# Mutating a minibinder against an HTH gntR-type domain-containing protein

The target is an HTH gntR-type domain-containing protein from Actinomycetota.

Target sequence: MVITVDKLSETPLYLQLRAQVIAGIAAGELRPGDPLPSVRSLAEDLGINLHTVNKAYATLRDEGYVIMLGRRGAYVADAPADPAAGMDEAALDEELGRLAVEFKASGGTRAAFVEAALRAASDLPEGA

Starting binder sequence: DRRAELRNLRRRLRYYEDEIEAVEEFIADEEEFLASPDDGASEEELEEARRDIREARRARRRYRREYRAVARAYRRLRRQ

Predicted structure:
Amino acid sequence: MVITVDKLSETPLYLQLRAQVIAGIAAGELRPGDPLPSVRSLAEDLGINLHTVNKAYATLRDEGYVIMLGRRGAYVADAPADPAAGMDEAALDEELGRLAVEFKASGGTRAAFVEAALRAASDLPEGA
Amino acid sequence: DRRAELRNLRRRLRYYEDEIEAVEEFIADEEEFLASPDDGASEEELEEARRDIREARRARRRYRREYRAVARAYRRLRRQ
């Protein structure tokens, strides 16, 4: 898995890192027990501050995606430490509802929204 | 226009607030490590943590300085 950042984006760097780790997990590229690089190694590779990487890893830990090893990095969690910290169906429904409203207000159609959702789901691997 | 510029300045204020929070959390984590090192922590690891804290404190000073500059610009524009 290759991690990159866009320093020109309005999205905070730590959220960009978080999103890429989550995407790697969803794609099956990162499996339970797989290591992530140390905070320093990743910060040096990306040319960003240590505190940014540390915050990304801490956020992933708090959400149940990783176990932190302090300064030595992190590894992918076997199961969420707190199932409520991850995205359940109620949270999914809420986010989809928000996106649908915003999309429609911007001129999107119901059909286009449904098609976009199907495309997003088809990019995910099947099964557990 | 003036409203767009005010929105941009508020966005920059939030950016620096977020960076200050992140760097403060990092400093606290590193200070905790130094106060109660793991049994296997080497002297090199302790020195590295001290350097990391110094660099983080410098970044925090820079972020605070930038925040104040943006805040001044925001207040000035609001008065117009």

All structures and effects on binding here are computational predictions, not measurements.

## Glu19 to Arg

The first candidate replaces Glu19, on the binder's first helix, where it hydrogen-bonds to the target's His51. It is expected to be a weaker binder than the starting design, which remains the parent sequence. No reliable binding mode emerges, perhaps because the longer, positive arginine cannot accept a hydrogen bond as the carboxylate can.

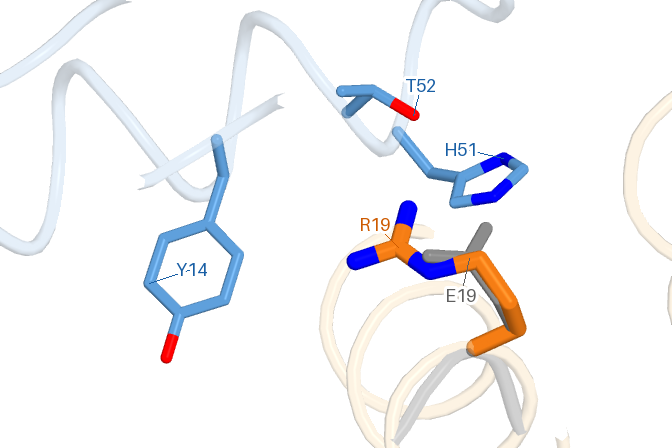
Glu19 to Arg overlaid on the parent's pose, with the old side chain gray, the new one orange and target Tyr14, His51 and Thr52 blue. Only one of the repeated predictions is pictured each time, with dashes for its possible hydrogen bonds; the text follows the consensus of the predictions, so the two can differ.

## Phe26 to Leu and Phe33 to His

On the first helix, Phe26 rests against the target's Leu50, His51 and Asn54, and Phe33 against its Arg71. Mutating both is expected to give a weaker binder. The complex cannot be modelled with confidence. Leucine gives up a flat aromatic face and histidine is smaller and more polar, so either could loosen the packing.

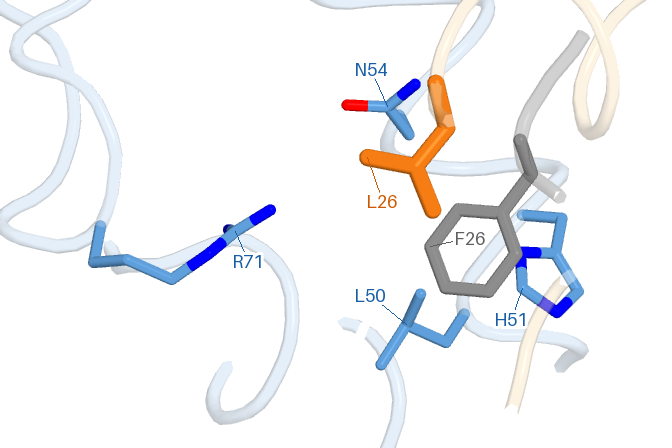
Phe26 to Leu, with target Leu50, His51, Asn54 and Arg71.

## Val23 to Lys

Val23, also on the first helix, lies against the target's His51. With lysine here, the candidate is expected to be a weaker binder. Its placement on the target is uncertain, and a long, charged side chain may simply not fit so close to the histidine ring.

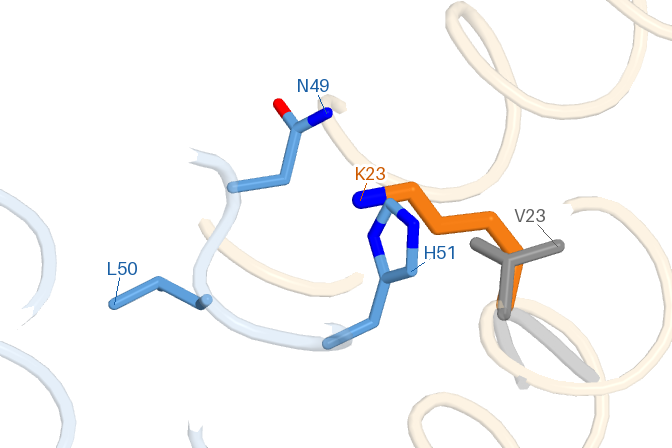
Val23 to Lys overlaid on the parent's pose, with target Asn49, Leu50 and His51.

## Asp29 to Asn and Glu48 to Lys

Asp29 hydrogen-bonds to the target's Asn54, while Glu48, on the binder's second helix, forms salt bridges with target Arg40 and Arg71. A weaker binder is expected from this pair, and no dependable pose is found. Putting a positive charge between arginines seems the likelier cause, though the mutations are not separated.

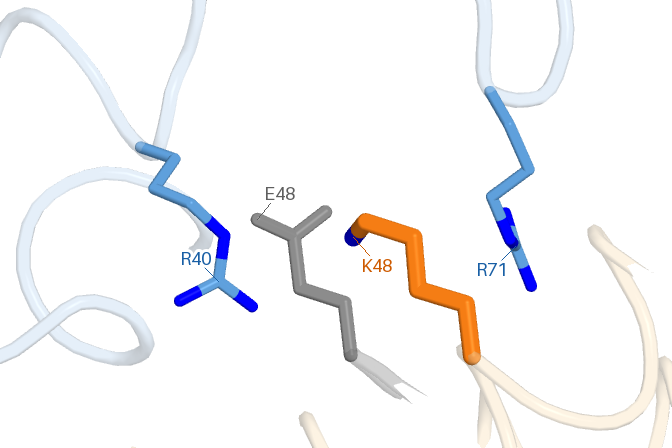
Glu48 to Lys, with target Arg40 and Arg71.

## Val23 to Ala

This candidate shortens the valine that sits against the target's His51. It is expected to be a much stronger binder and becomes the parent sequence.

Ala23 still touches His51, but contacts shift elsewhere. Binder Arg11 now reaches target Leu8, binder Tyr15 meets target Leu13, and binder Glu19 hydrogen-bonds to target Asn49. Binder Asp29, Asp52 and Tyr63 lose, respectively, a hydrogen bond to target Asn54, a salt bridge to Arg71 and packing against His51. The smaller side chain probably lets the helix settle better around His51, which would also fit the lysine result.

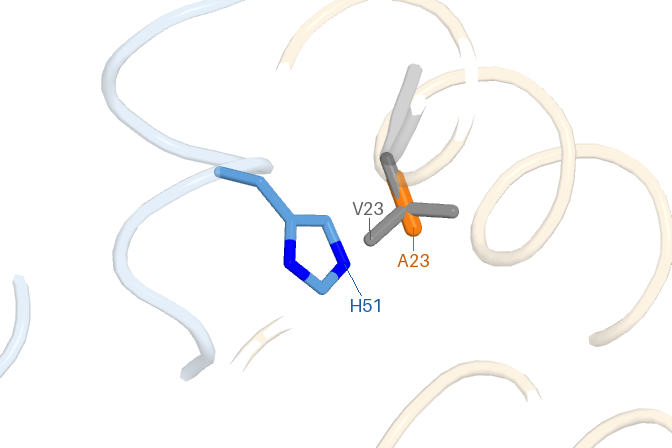
Val23 to Ala, with target His51.

## Ala22 to Ile and Glu45 to Asp

Ala22, on the first helix, contacts the target's Lys55, and Glu45, on the second, only grazes its Arg71. Together the mutations are expected to make a stronger binder, and both are carried forward.

Ile22 spans target Tyr14, His51 and Lys55, plausibly filling space that alanine leaves empty, while Asp45 lies against Arg71. Target Arg40 exchanges its salt bridge with binder Glu48 for one with Glu55, and binder Asp18 loses its packing on target Pro12. Either mutation could account for the gain.

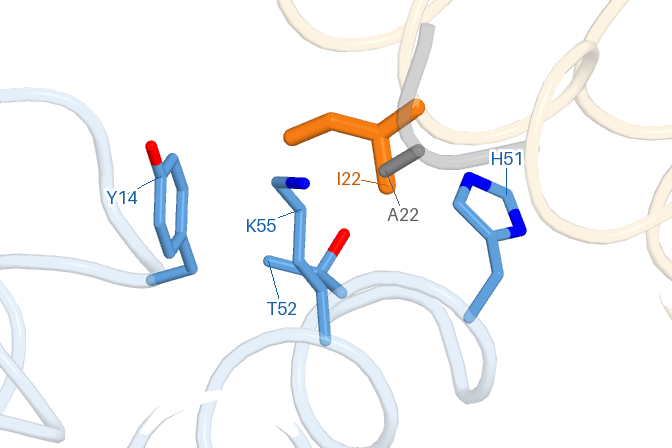
Ala22 to Ile, with target Tyr14, His51, Thr52 and Lys55.

## Asp38 to Pro and Ala56 to Ser

Asp38 lies in the loop between the binder's helices, with no consistent target contact, and Ala56, on the second helix, just brushes the target's His51. This candidate is expected to be a stronger binder and takes over as the parent sequence.

The small hydroxyl of Ser56 hydrogen-bonds to His51. Pro38 makes no lasting contact but might stiffen the loop, so the serine cannot take sole credit.

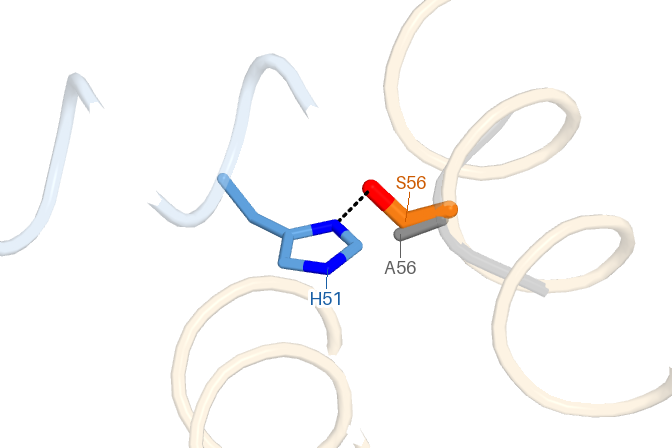
Ala56 to Ser, with target His51.

## Arg11 to Lys and Ala23 to Tyr

Arg11, early in the first helix, hydrogen-bonds to the backbone of the target's Lys7 and lies along its Leu8 and Glu10. Ala23 touches target His51. The double mutant is expected to be a much weaker binder, and it has no convincing pose. Lysine keeps the charge at position 11, so suspicion falls on the bulky tyrosine, given the earlier preference for a small residue at 23.

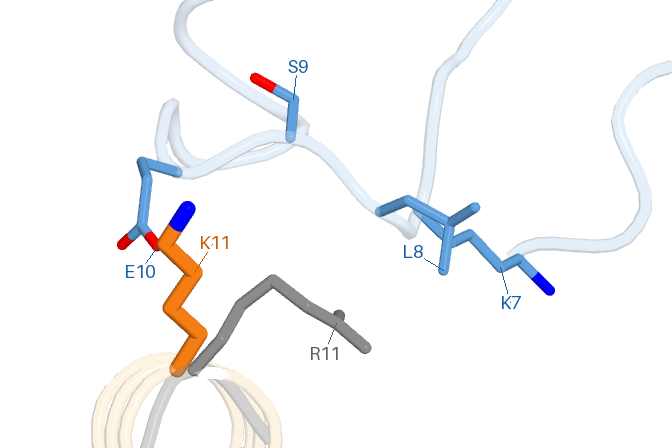
Arg11 to Lys overlaid on the parent's pose, with target Lys7, Leu8, Ser9 and Glu10.

## Glu30 to Asn

From the first helix, Glu30 forms salt bridges with Arg71 and Arg72 in a target loop. The expectation for asparagine is a much weaker binder.

Asn30 keeps only a hydrogen bond to Arg71. That arginine loses its packing with binder Phe33 and Asp45, instead resting on Glu48 and pairing with Asp52. A shorter, neutral side chain apparently cannot hold the arginine pair in place.

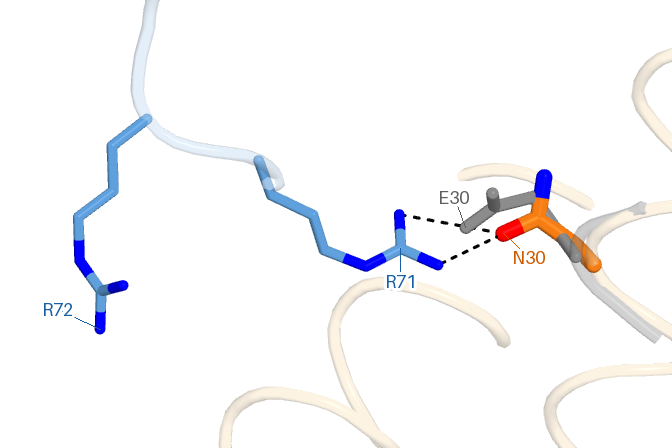
Glu30 to Asn, with target Arg71 and Arg72.

## Asp18 to Trp

Asp18, on the first helix, makes only glancing contact with the target's Pro12. The tryptophan candidate is expected to bind about as well as the parent sequence, which is retained. The indole spreads over target Glu10, Thr11 and Pro12, but covering this largely polar loop seems to earn little.

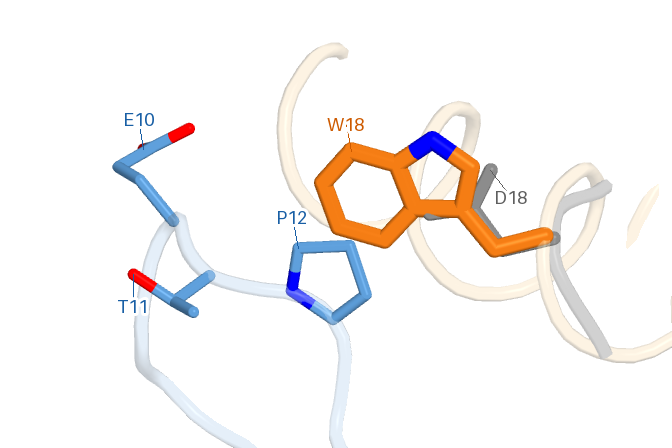
Asp18 to Trp, with target Glu10, Thr11 and Pro12.

## Glu25 to Ala and Arg51 to Tyr

Glu25, on the first helix, pairs with the target's Lys55, while Arg51, on the second, sits near the like-charged target Arg40. Changing both is expected to produce a much weaker binder.

Ala25 has no steady contact and Tyr51 hardly reaches Arg40, which switches from binder Glu55 back to Glu48. Binder Glu19 also loses its packing on target Thr52. The missing Lys55 salt bridge may outweigh any relief of repulsion, though the tyrosine could be costly itself.

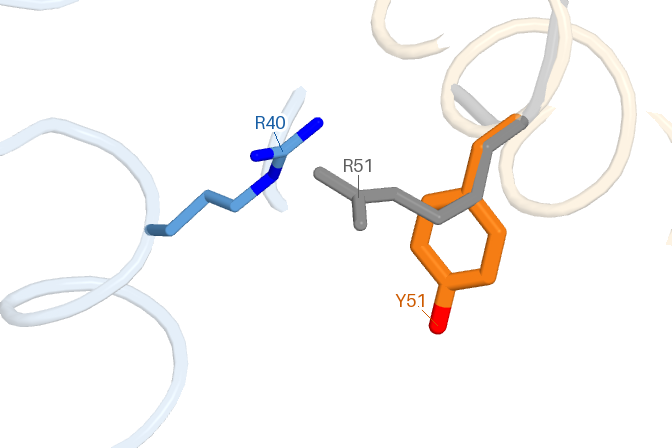
Arg51 to Tyr, with target Arg40.

## Glu48 to Ile

In the current parent sequence, Glu48 forms a salt bridge with the target's Arg71. With isoleucine, the candidate is expected to be a weaker binder. Ile48 makes no persistent target contact, and new packing between binder Glu55 and target Leu50 does not appear to compensate. Like the earlier lysine, this suggests that the negative charge matters.

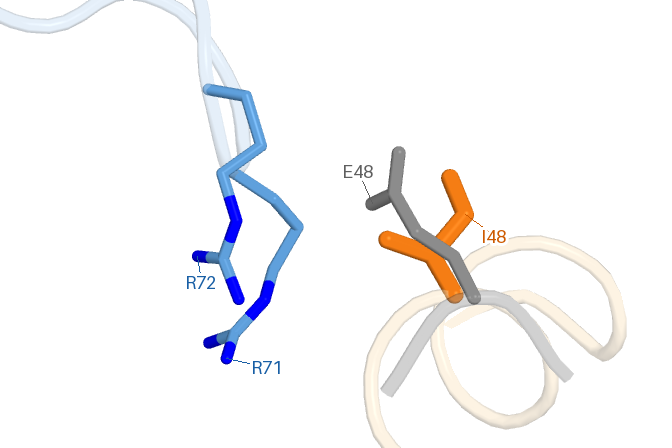
Glu48 to Ile, with target Arg71 and Arg72.

## Glu19 to Ile and Ser56 to Asp

Glu19 now hydrogen-bonds to the target's Asn49 and Thr52 and rests against the latter, while Ser56 hydrogen-bonds to target His51. This combination is expected to be a much weaker binder, with no trustworthy model of the complex. Isoleucine cannot make the glutamate's hydrogen bonds, and aspartate brings extra size and charge close to His51. Either or both may be responsible.

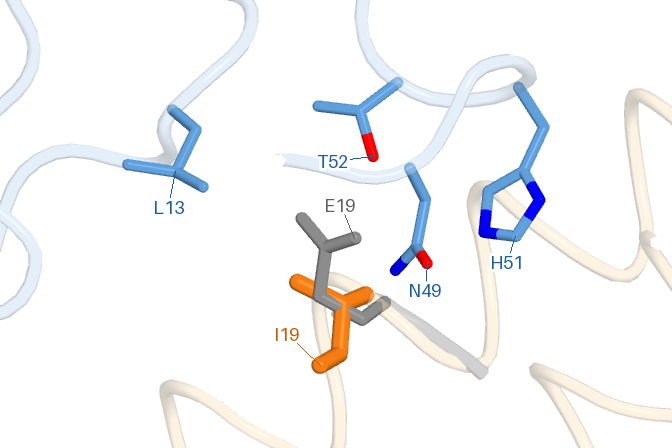
Glu19 to Ile overlaid on the parent's pose, with target Leu13, Asn49, His51 and Thr52.

## Arg11 to Lys

Here the only mutation is at Arg11, which contacts the target's Lys7 backbone, Leu8 and Glu10. The candidate is expected to be neither a stronger nor a weaker binder, so arginine stays.

Lys11 keeps only the Glu10 contact, while binder Tyr15 picks up target Lys7. Since lysine alone is tolerated, Tyr23 probably caused the earlier double mutant's large drop.

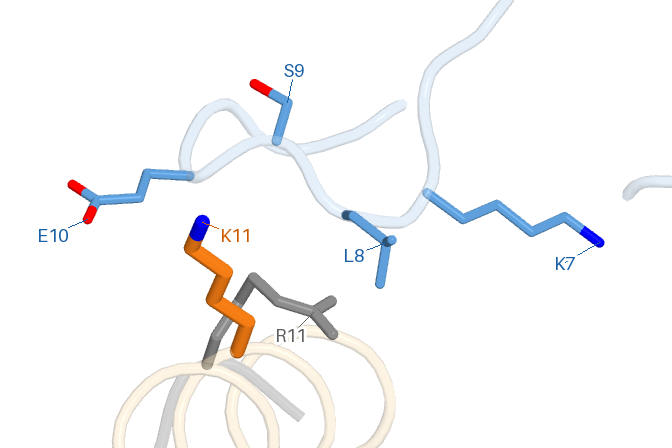
Arg11 to Lys, with target Lys7, Leu8, Ser9 and Glu10.

## Asp29 to Glu

Asp29, on the first helix, no longer has a regular partner on the target. Lengthening it is expected to leave binding about the same, and the mutation is not kept. Glu29 just skims target Asn54, suggesting a peripheral position. Binder Glu19 loses its packing on target Thr52 at no evident cost.

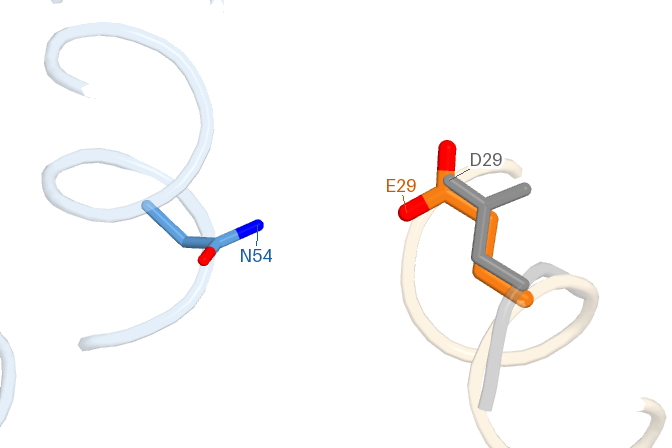
Asp29 to Glu, with target Asn54.

## Ser56 to Arg

This mutation replaces the serine that hydrogen-bonds to the target's His51. A much weaker binder is expected, and the candidate cannot be confidently placed. Alanine and serine both fit here, so crowding by the long, charged arginine is a better explanation than the lost hydrogen bond alone.

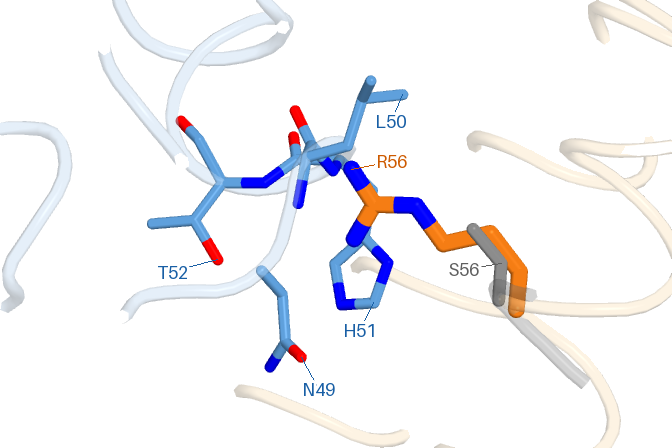
Ser56 to Arg overlaid on the parent's pose, with target Asn49, Leu50, His51 and Thr52.

## Asp52 to Pro

Asp52, within the second helix, forms salt bridges with the target's Arg40 and Arg72 and lies against its Leu50. Proline is expected to make a much weaker binder.

Pro52 scarcely touches those residues. Binder Ser56 gains packing on target His51, but binder Arg11 loses its hydrogen bond to the target's Lys7 backbone, and binder Glu19 its bond to Asn49 and packing on Thr52. Proline removes the charge and probably distorts the helix, which could explain such distant losses.

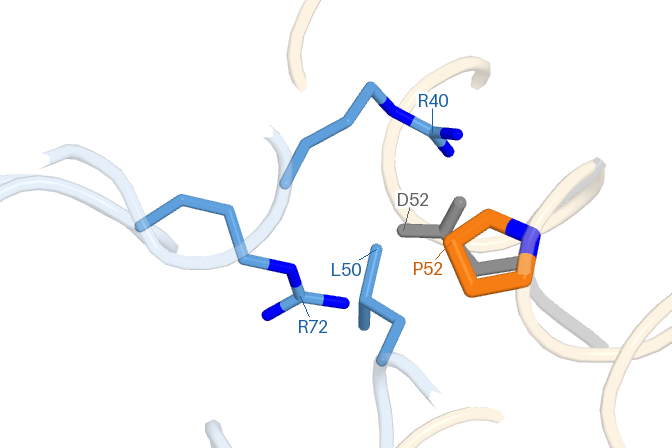
Asp52 to Pro, with target Arg40, Leu50 and Arg72.

## The best design and what the target favors

The best design carries Ala22 to Ile, Val23 to Ala, Asp38 to Pro, Glu45 to Asp and Ala56 to Ser. Its interface is confidently modelled, and it is expected to be a much stronger binder than the starting design.

Final binder sequence: DRRAELRNLRRRLRYYEDEIEIAEEFIADEEEFLASPPDGASEEDLEEARRDIRESRRARRRYRREYRAVARAYRRLRRQ

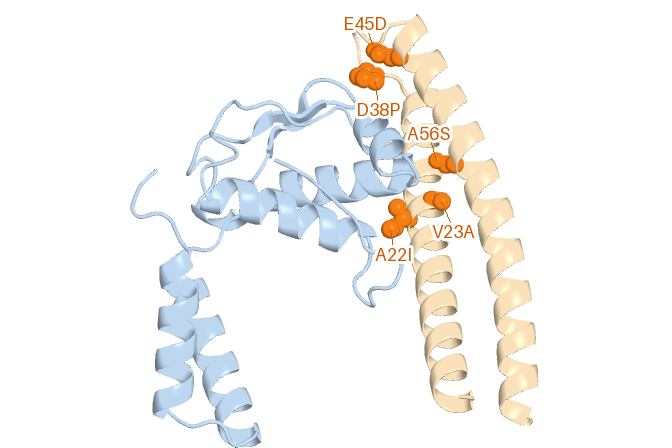
The final complex, with the target pale blue, the binder pale orange and the side chains that differ from the start as orange spheres.

The predictions favor a close fit around the target's His51, with small residues at binder positions 23 and 56. Alanine at 23 gives the clearest single gain, and serine at 56 offers a hydrogen bond. Larger hydrophobic residues suit the flanks, Ile22 and Phe26, with Phe33 against target Arg71, although none was tested alone. Binder Glu19 supplies hydrogen bonds to target Asn49 and Thr52.

They also favor acids facing the target's Arg40, Arg71 and Arg72, above all at binder positions 30, 48 and 52, supported by Asp45 and Glu55. Binder Glu25, opposite target Lys55, is probably worth keeping too. Positions 11, 18 and 29 tolerate the single mutations tried, without predicted benefit. The changes to avoid are bulk at 23 or 56, neutralizing or reversing the salt-bridging acids, losing the carboxylate at 19, and proline within the second helix.